The target is a FaeA/PapI family transcriptional regulator from Enterobacteriaceae, and the shown sequence may be only one domain of it. The binder is a nanobody, with residues numbered in order along each chain.

Target: MTSLFNMIDANRDNLSNSSGSILQGKMHTVLMVVCGAGEEGLTTREIAELSDMSVYAARNWLLKLEEEGHIYKSSRPRNTTWHVILR

Starting binder: QVQLQESGGGLVQAGGSLRLSCAASGRTSSVGSDGWFRQAPGTEREFVAAIWRIIGRAYYADSVKGRFTISIDKAKNTVYLQMNSLKPEDTAVYYCAAIVKDSGGRYGAYWGQGTQVTVSS

The predicted pose of the binder on its target:
């Protein structure tokens, strides 16, 4: 497990191989979890637990999903919660 | 208590079709998501498809796009995976999974026991 700190290197390796591997599957798993929540959304920690991954890994996938326009974050109460974009 | 039970697996020739079913019991909320995962021997469990219950939007792994369709029958509380144009590389144990709000108001991830799909060349 050598490349956690080197997300840039992992991204380089992924770009040189293909986009359809295990990493894409984990992104879809995180999306499935966010879609499972009601209006209250879920925190990053809750998503990590439900997805069986570290908080660090879950945050990285959530940021990618947000960038791609599938989810948004809200900090309304105290903690950031993640929500699926319905439009 | 949410329990998921898969059915519909079996042996099929390449190019054939199968429909998997995932019957849920104990679900008390219409909020949630359902999905299918698969695992071949010596590999990690991989995402196949998921559906967002409220709006019915589905998404798929690239390896199955255009061949597999996930759907839900809310009245029967059953999720389906229609698998067409099956290939030997689709051989795996298929698991259904759900994200469900339990009776205590907490979200949980629930898994079925798995059903074997074997695609012969």

Structures and outcomes here all come from a prediction model, and no experiment has tested them.

In its modelled pose, the starting design lies mostly against helical parts of the target. Two framework residues, Phe37 and Phe47, cover Thr29, Met32, Gly25 and His28 of the target. From the first loop, Val31 touches the target's Ala37, while Ser33 hydrogen-bonds to the backbone of Met32 and sits against Met32 and Cys35. In the second loop, Ala50 and Tyr59 meet Met32, and Trp52 reaches over to Val84 and Leu86. In the third, Ile99 nestles against Val33 and Gly36, Lys101 forms a salt bridge with Glu40, and Tyr107 lies near Ala37, Glu40 and Leu42.

**Problem:** The first variant puts threonine in place of Gly32. This first-loop glycine makes only slight contact with the target's Cys35 and Gly36. Can the position take a side chain?

**Solution:** The replacement is predicted to be very harmful, so Gly32 stays. The model no longer places the residue confidently, so there are no new contacts to read. Glycine has no side chain, and a likely reason is that threonine's added bulk does not fit here.

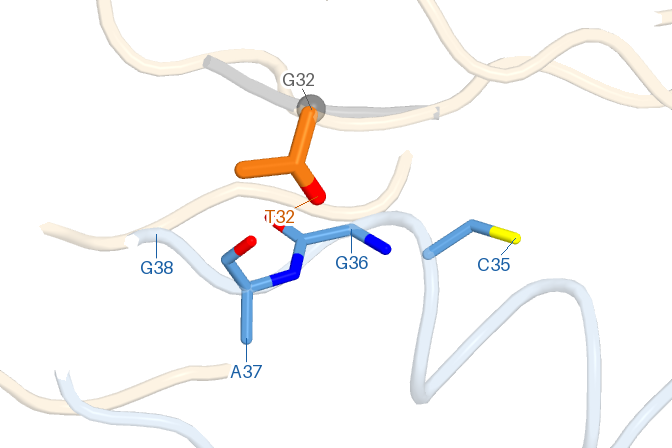
Threonine (orange) in place of the binder's Gly32 (gray), laid onto the earlier design's pose, with the target's Cys35, Gly36, Ala37 and Gly38 in blue. In every panel, a dashed line is a polar contact in that particular model; the text counts only contacts that most of the models share.

**Problem:** Next comes isoleucine in place of Val31, the neighbor that rests on the target's Ala37. What does a slightly larger greasy side chain do?

**Solution:** Predicted affinity is about the same, and Val31 is kept. Isoleucine makes only light contact with Ala37 and its glycine neighbors, Gly36 and Gly38, and Tyr59 loses its contact with Met32. The two side chains are alike in character, which probably explains the small effect.

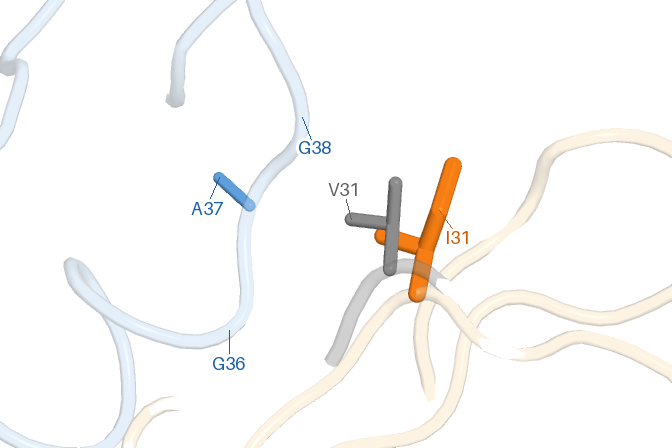
Isoleucine in place of the binder's Val31, near the target's Gly36, Ala37 and Gly38.

**Problem:** This variant has lysine in place of Tyr59, whose ring lies across the target's His28, Leu31 and Met32. Can a long, charged chain cover the same ground?

**Solution:** The variant is predicted to bind worse, and the tyrosine remains. Lysine still touches His28 and Leu31 but not Met32. Elsewhere, Arg57 gains a hydrogen bond to the backbone of the target's Arg87, and Ile99 reaches Met32, yet these gains do not rescue it. A positive charge probably suits this largely nonpolar patch less well than an aromatic ring.

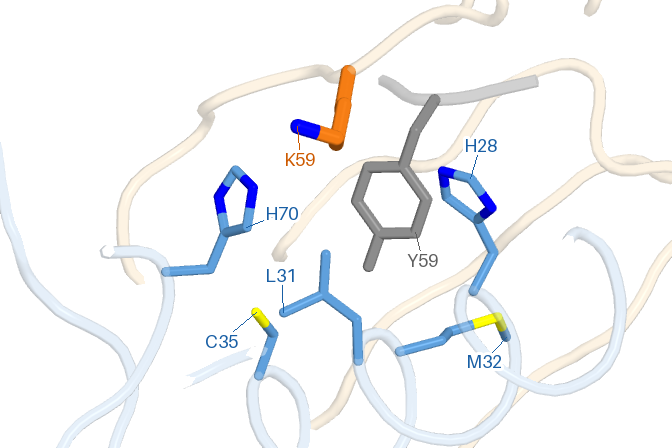
Lysine in place of the binder's Tyr59, with the target's His28, Leu31, Met32, Cys35 and His70.

**Problem:** Now consider phenylalanine in place of Trp52. The tryptophan hydrogen-bonds to the backbone of the target's Cys35 and lies against Cys35, Val84 and Leu86. Is a smaller ring enough?

**Solution:** It is expected to be a weaker binder, so Trp52 stays. The pose shifts: phenylalanine turns to Leu31, Met32 and Cys35, and its contacts with Val84 and Leu86 disappear along with the hydrogen bond. Phenylalanine is smaller and cannot form that bond, which plausibly accounts for the loss.

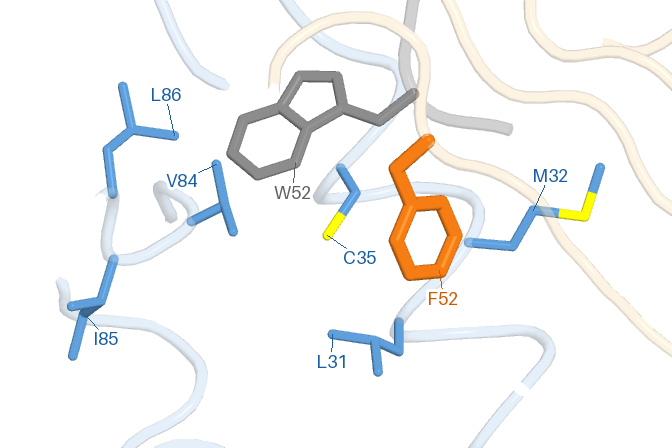
Phenylalanine in place of the binder's Trp52, with the target's Leu31, Met32, Cys35, Val84, Ile85 and Leu86.

**Problem:** Leucine in place of Ala98 enlarges a third-loop residue that only grazes the target's Met32. Does more greasy surface help?

**Solution:** The replacement is predicted to be harmless but no improvement, and Ala98 is retained. Leucine also just grazes Met32, though the neighboring Ile99 now rests against it. The extra bulk seems to add little direct contact.

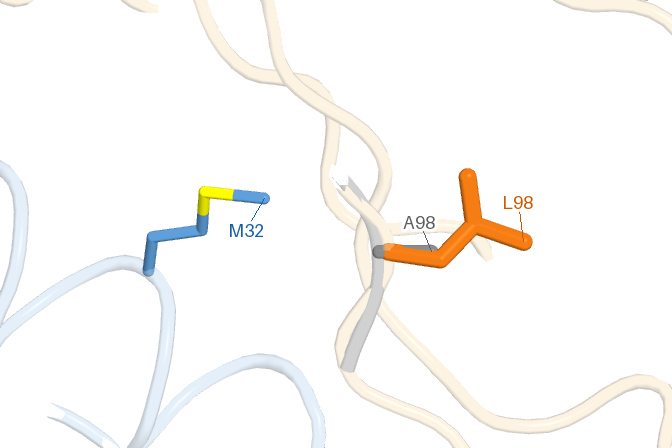
Leucine in place of the binder's Ala98, with the old binder laid onto the new pose and the target's Met32 drawn.

**Problem:** In the next variant, phenylalanine stands in place of Tyr107. The tyrosine lies against the target's Ala37, Glu40 and Leu42, and hydrogen-bonds to Glu40 and to the backbone of Gly38. What happens when its hydroxyl goes?

**Solution:** Little changes in the computed ranking, and Tyr107 remains. Both hydrogen bonds vanish, but the ring keeps its neighbors and adds Gly36. The aromatic surface probably matters more here than the hydroxyl.

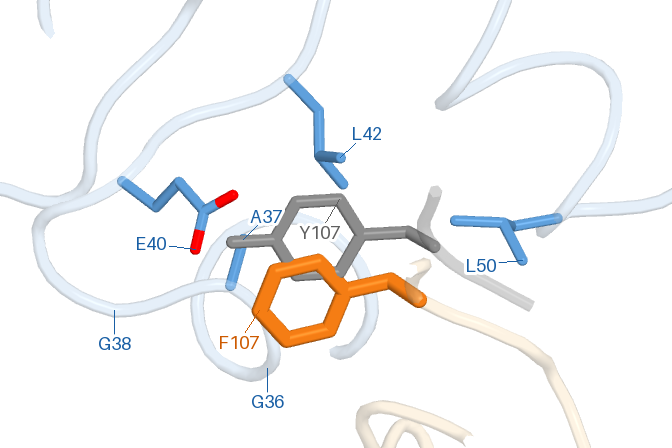
Phenylalanine in place of the binder's Tyr107, with the target's Gly36, Ala37, Gly38, Glu40, Leu42 and Leu50.

**Problem:** Leucine in place of Asp34 swaps a negative charge for a greasy chain in the first loop. The aspartate makes only slight contact with the target's Met32. Is the charge useful there?

**Solution:** This variant is predicted to bind better and becomes the best design so far, carrying Leu34 forward. Leucine touches Met32 just as lightly, while Tyr107 moves a hydrogen bond from the backbone of Gly38 to that of Ala37. The contacts explain little, but removing a charge beside a nonpolar methionine is a reasonable guess at the cause.

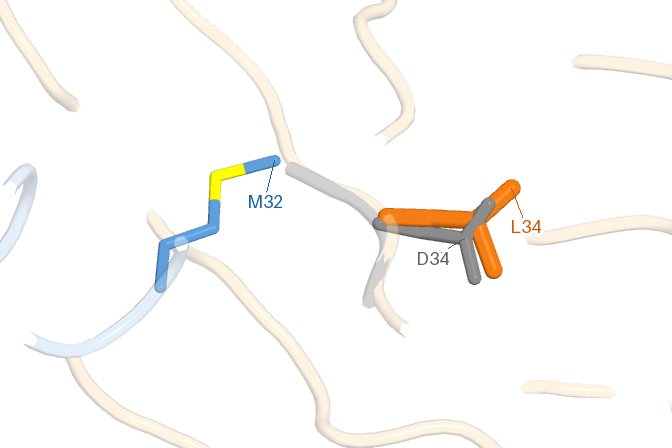
Leucine in place of the binder's Asp34, with the old binder laid onto the new pose and the target's Met32 drawn.

**Problem:** With Leu34 in place, arginine now stands in place of Ile55, a second-loop residue with no lasting contact to the target. Could a longer chain find one?

**Solution:** The replacement is computed to be favorable, and Arg55 joins Leu34 in the best design so far. It now lies against the target's Leu86. Arginine's length probably lets it reach a surface that isoleucine misses.

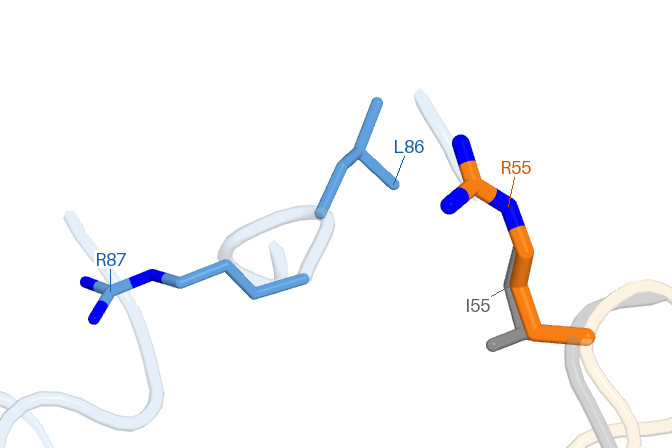
Arginine in place of the binder's Ile55, with the target's Leu86 and Arg87.

**Problem:** Another arginine is tried, this time in place of Ala109 in the third loop, where the alanine lightly touches the target's Leu50. Does reach pay off here too?

**Solution:** Predicted affinity stays about level, and Ala109 is kept. The arginine hydrogen-bonds to the backbone of Leu50 and lies against Leu50 and Ser51. Meanwhile, Arg55 loses Leu86, and Arg57 loses its hydrogen bond to the backbone of Arg87. The gains and losses may roughly cancel.

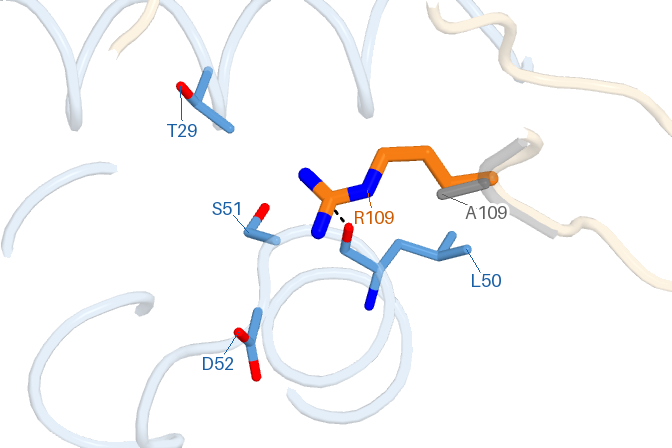
Arginine in place of the binder's Ala109, with the target's Thr29, Leu50, Ser51 and Asp52.

**Problem:** Serine in place of Gly108 adds a small polar group next door. The glycine, too, has only slight contact with the target's Leu50. Does the addition register?

**Solution:** The variant is expected to bind about as well as before, and Gly108 stays. Serine touches Leu50 no more firmly. A small polar group has little to offer a greasy leucine, which fits the flat result.

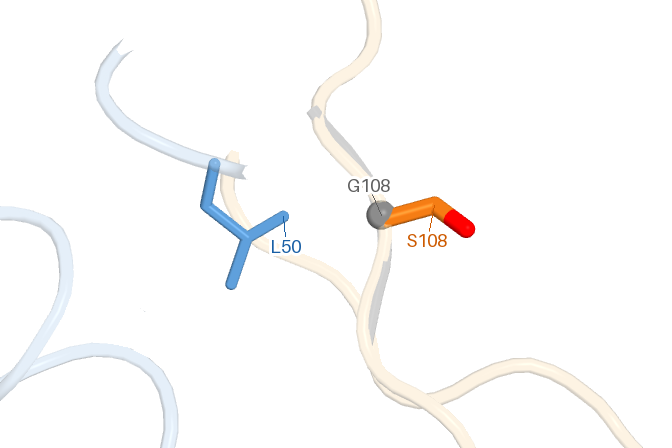
Serine in place of the binder's Gly108, with the target's Leu50.

**Problem:** Proline in place of Ser103 changes a third-loop residue that has no lasting contact with the target. Can a change away from the interface matter?

**Solution:** It is predicted to be neutral, and Ser103 is kept. Proline makes no lasting contact either, though Arg57 now sits near the target's Arg87, which has the same charge. With no direct contact to win or lose, a small effect is unsurprising.

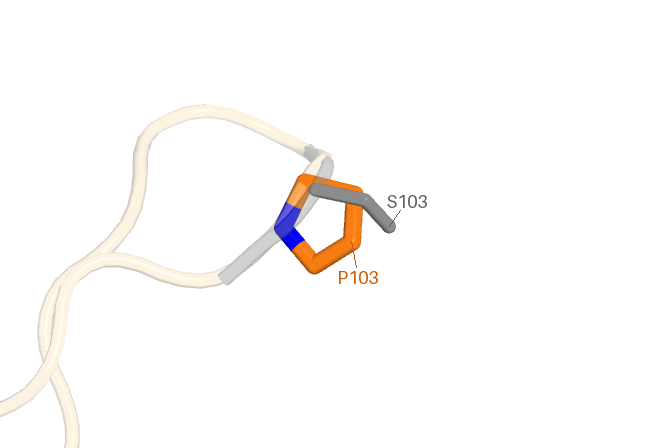
Proline in place of the binder's Ser103, with the old binder laid onto the new pose and no target residue close enough to be drawn.

**Problem:** Leucine in place of Ala98 returns, now alongside Leu34 and Arg55. The alanine still only grazes the target's Met32. Does the changed background alter the answer?

**Solution:** This time the replacement is predicted to be very harmful, and Ala98 remains. Leucine has no lasting contact with the target, and Tyr107 no longer rests on Gly36. These small changes do not explain so large a drop; they show only that the same edit can fare differently in another background.

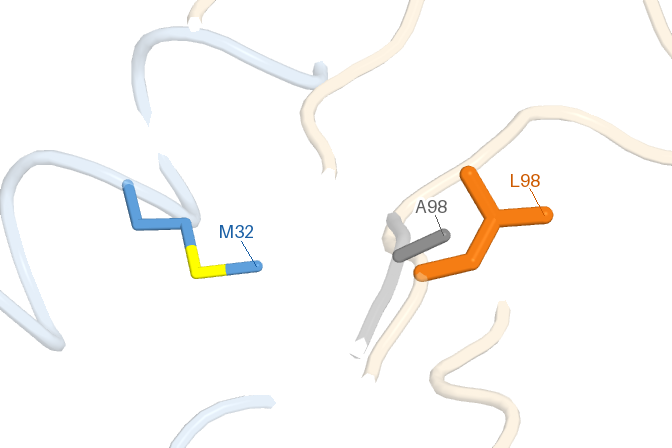
Leucine in place of the binder's Ala98, with the target's Met32.

**Problem:** Tyr59 is tested again, with phenylalanine in its place. In the best design so far, the tyrosine lies against the target's His28 and Leu31. Is its hydroxyl needed?

**Solution:** The variant is predicted to bind about equally well, and Tyr59 stays. The pose shifts, with phenylalanine covering His28, Leu31, Met32 and Cys35 while Arg55 loses Leu86. Unlike lysine, phenylalanine keeps an uncharged aromatic ring, which is probably what the position needs most.

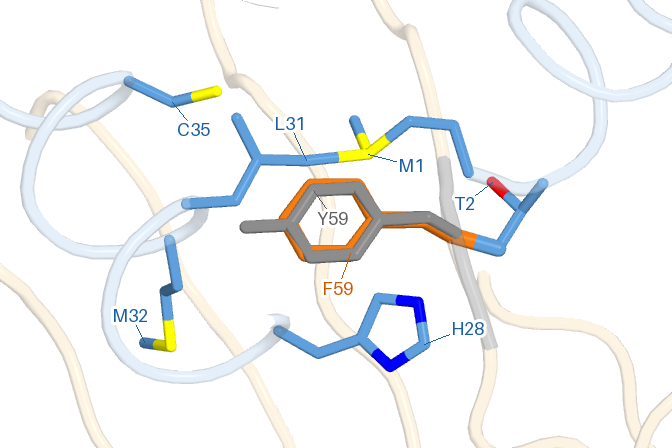
Phenylalanine in place of the binder's Tyr59, with the old binder laid onto the new pose and the target's Met1, Thr2, His28, Leu31, Met32 and Cys35.

**Problem:** Glycine in place of Arg55 strips away the side chain that rests on the target's Leu86. How much does the design rely on it?

**Solution:** It is computed to be unfavorable, so Arg55 is retained. Glycine has no lasting contact with the target. Losing the long side chain and its hold on Leu86 is the likely reason.

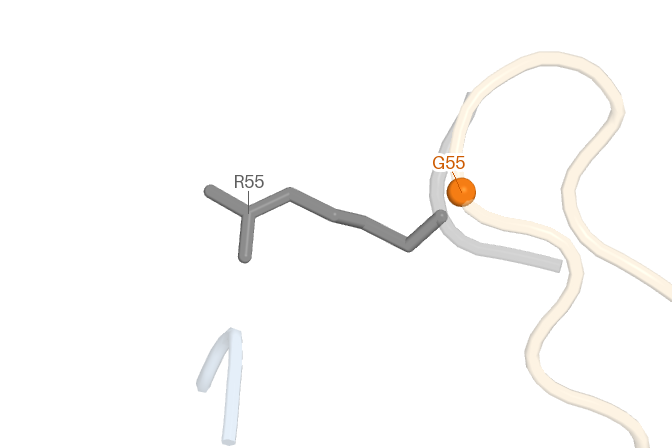
Glycine in place of the binder's Arg55, with the old binder laid onto the new pose and no target residue close enough to be drawn.

**Problem:** Serine in place of Gly35 adds a small side chain at the end of the first loop, where the glycine only brushes the target's Met32. Is there room?

**Solution:** The variant is expected to be a far weaker binder, and Gly35 stays. The model cannot place the residue with confidence. Even serine's modest bulk may be too much here.

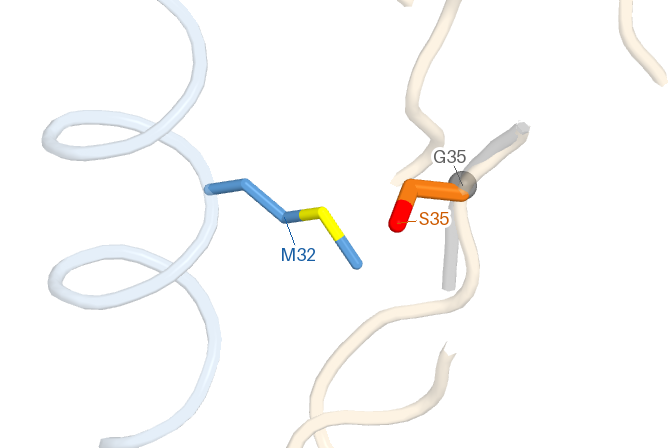
Serine in place of the binder's Gly35, laid onto the earlier design's pose, with the target's Met32.

**Problem:** Histidine in place of Leu34 tests a more polar ring at a position that lightly touches the target's Met32. Must this residue be greasy?

**Solution:** Predicted affinity is about the same, and Leu34 is kept. Histidine touches Met32 just as lightly, though Arg55 loses Leu86. Neither side chain carries aspartate's negative charge, so avoiding that charge may matter more than being greasy.

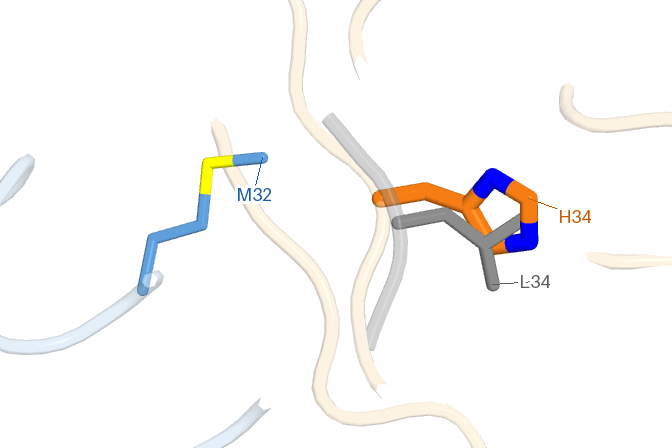
Histidine in place of the binder's Leu34, with the target's Met32.

The best design overall is therefore the starting nanobody with leucine in place of Asp34 and arginine in place of Ile55. It is predicted to bind far better than the start, although the model is only moderately confident in its interface.

Final binder: QVQLQESGGGLVQAGGSLRLSCAASGRTSSVGSLGWFRQAPGTEREFVAAIWRIRGRAYYADSVKGRFTISIDKAKNTVYLQMNSLKPEDTAVYYCAAIVKDSGGRYGAYWGQGTQVTVSS

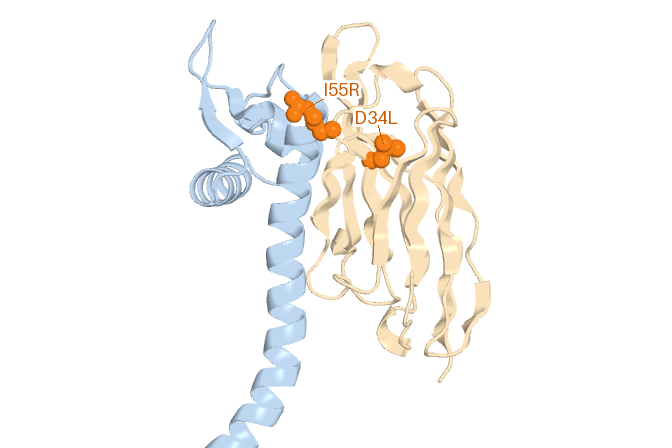
The whole final complex, with the target in pale blue, the binder in pale orange and the side chains that differ from the start as orange spheres.

What does this target want from a binder? The predictions favor broad, mostly nonpolar cover over the target's His28, Leu31, Met32 and Cys35. An aromatic ring suits binder position 59, where tyrosine and phenylalanine fare alike and lysine does worse. Position 52 favors tryptophan over phenylalanine, and position 107 accepts either tyrosine or phenylalanine. Near the target's Leu86, a long arginine at position 55 is favored over isoleucine or glycine, although its contact there comes and goes between models.

At position 34, leucine and histidine both look better than aspartate, so a negative charge is best avoided. Glycine is favored at positions 32 and 35, where the side chains tried are predicted to be very costly. Alanine is the safer choice at 98, since leucine is harmless in one background and very harmful in another. Phe37, Phe47, Ser33, Ile99 and Lys101, with its salt bridge to the target's Glu40, also line the modelled interface, but none is varied here, so their importance remains an inference from contacts alone.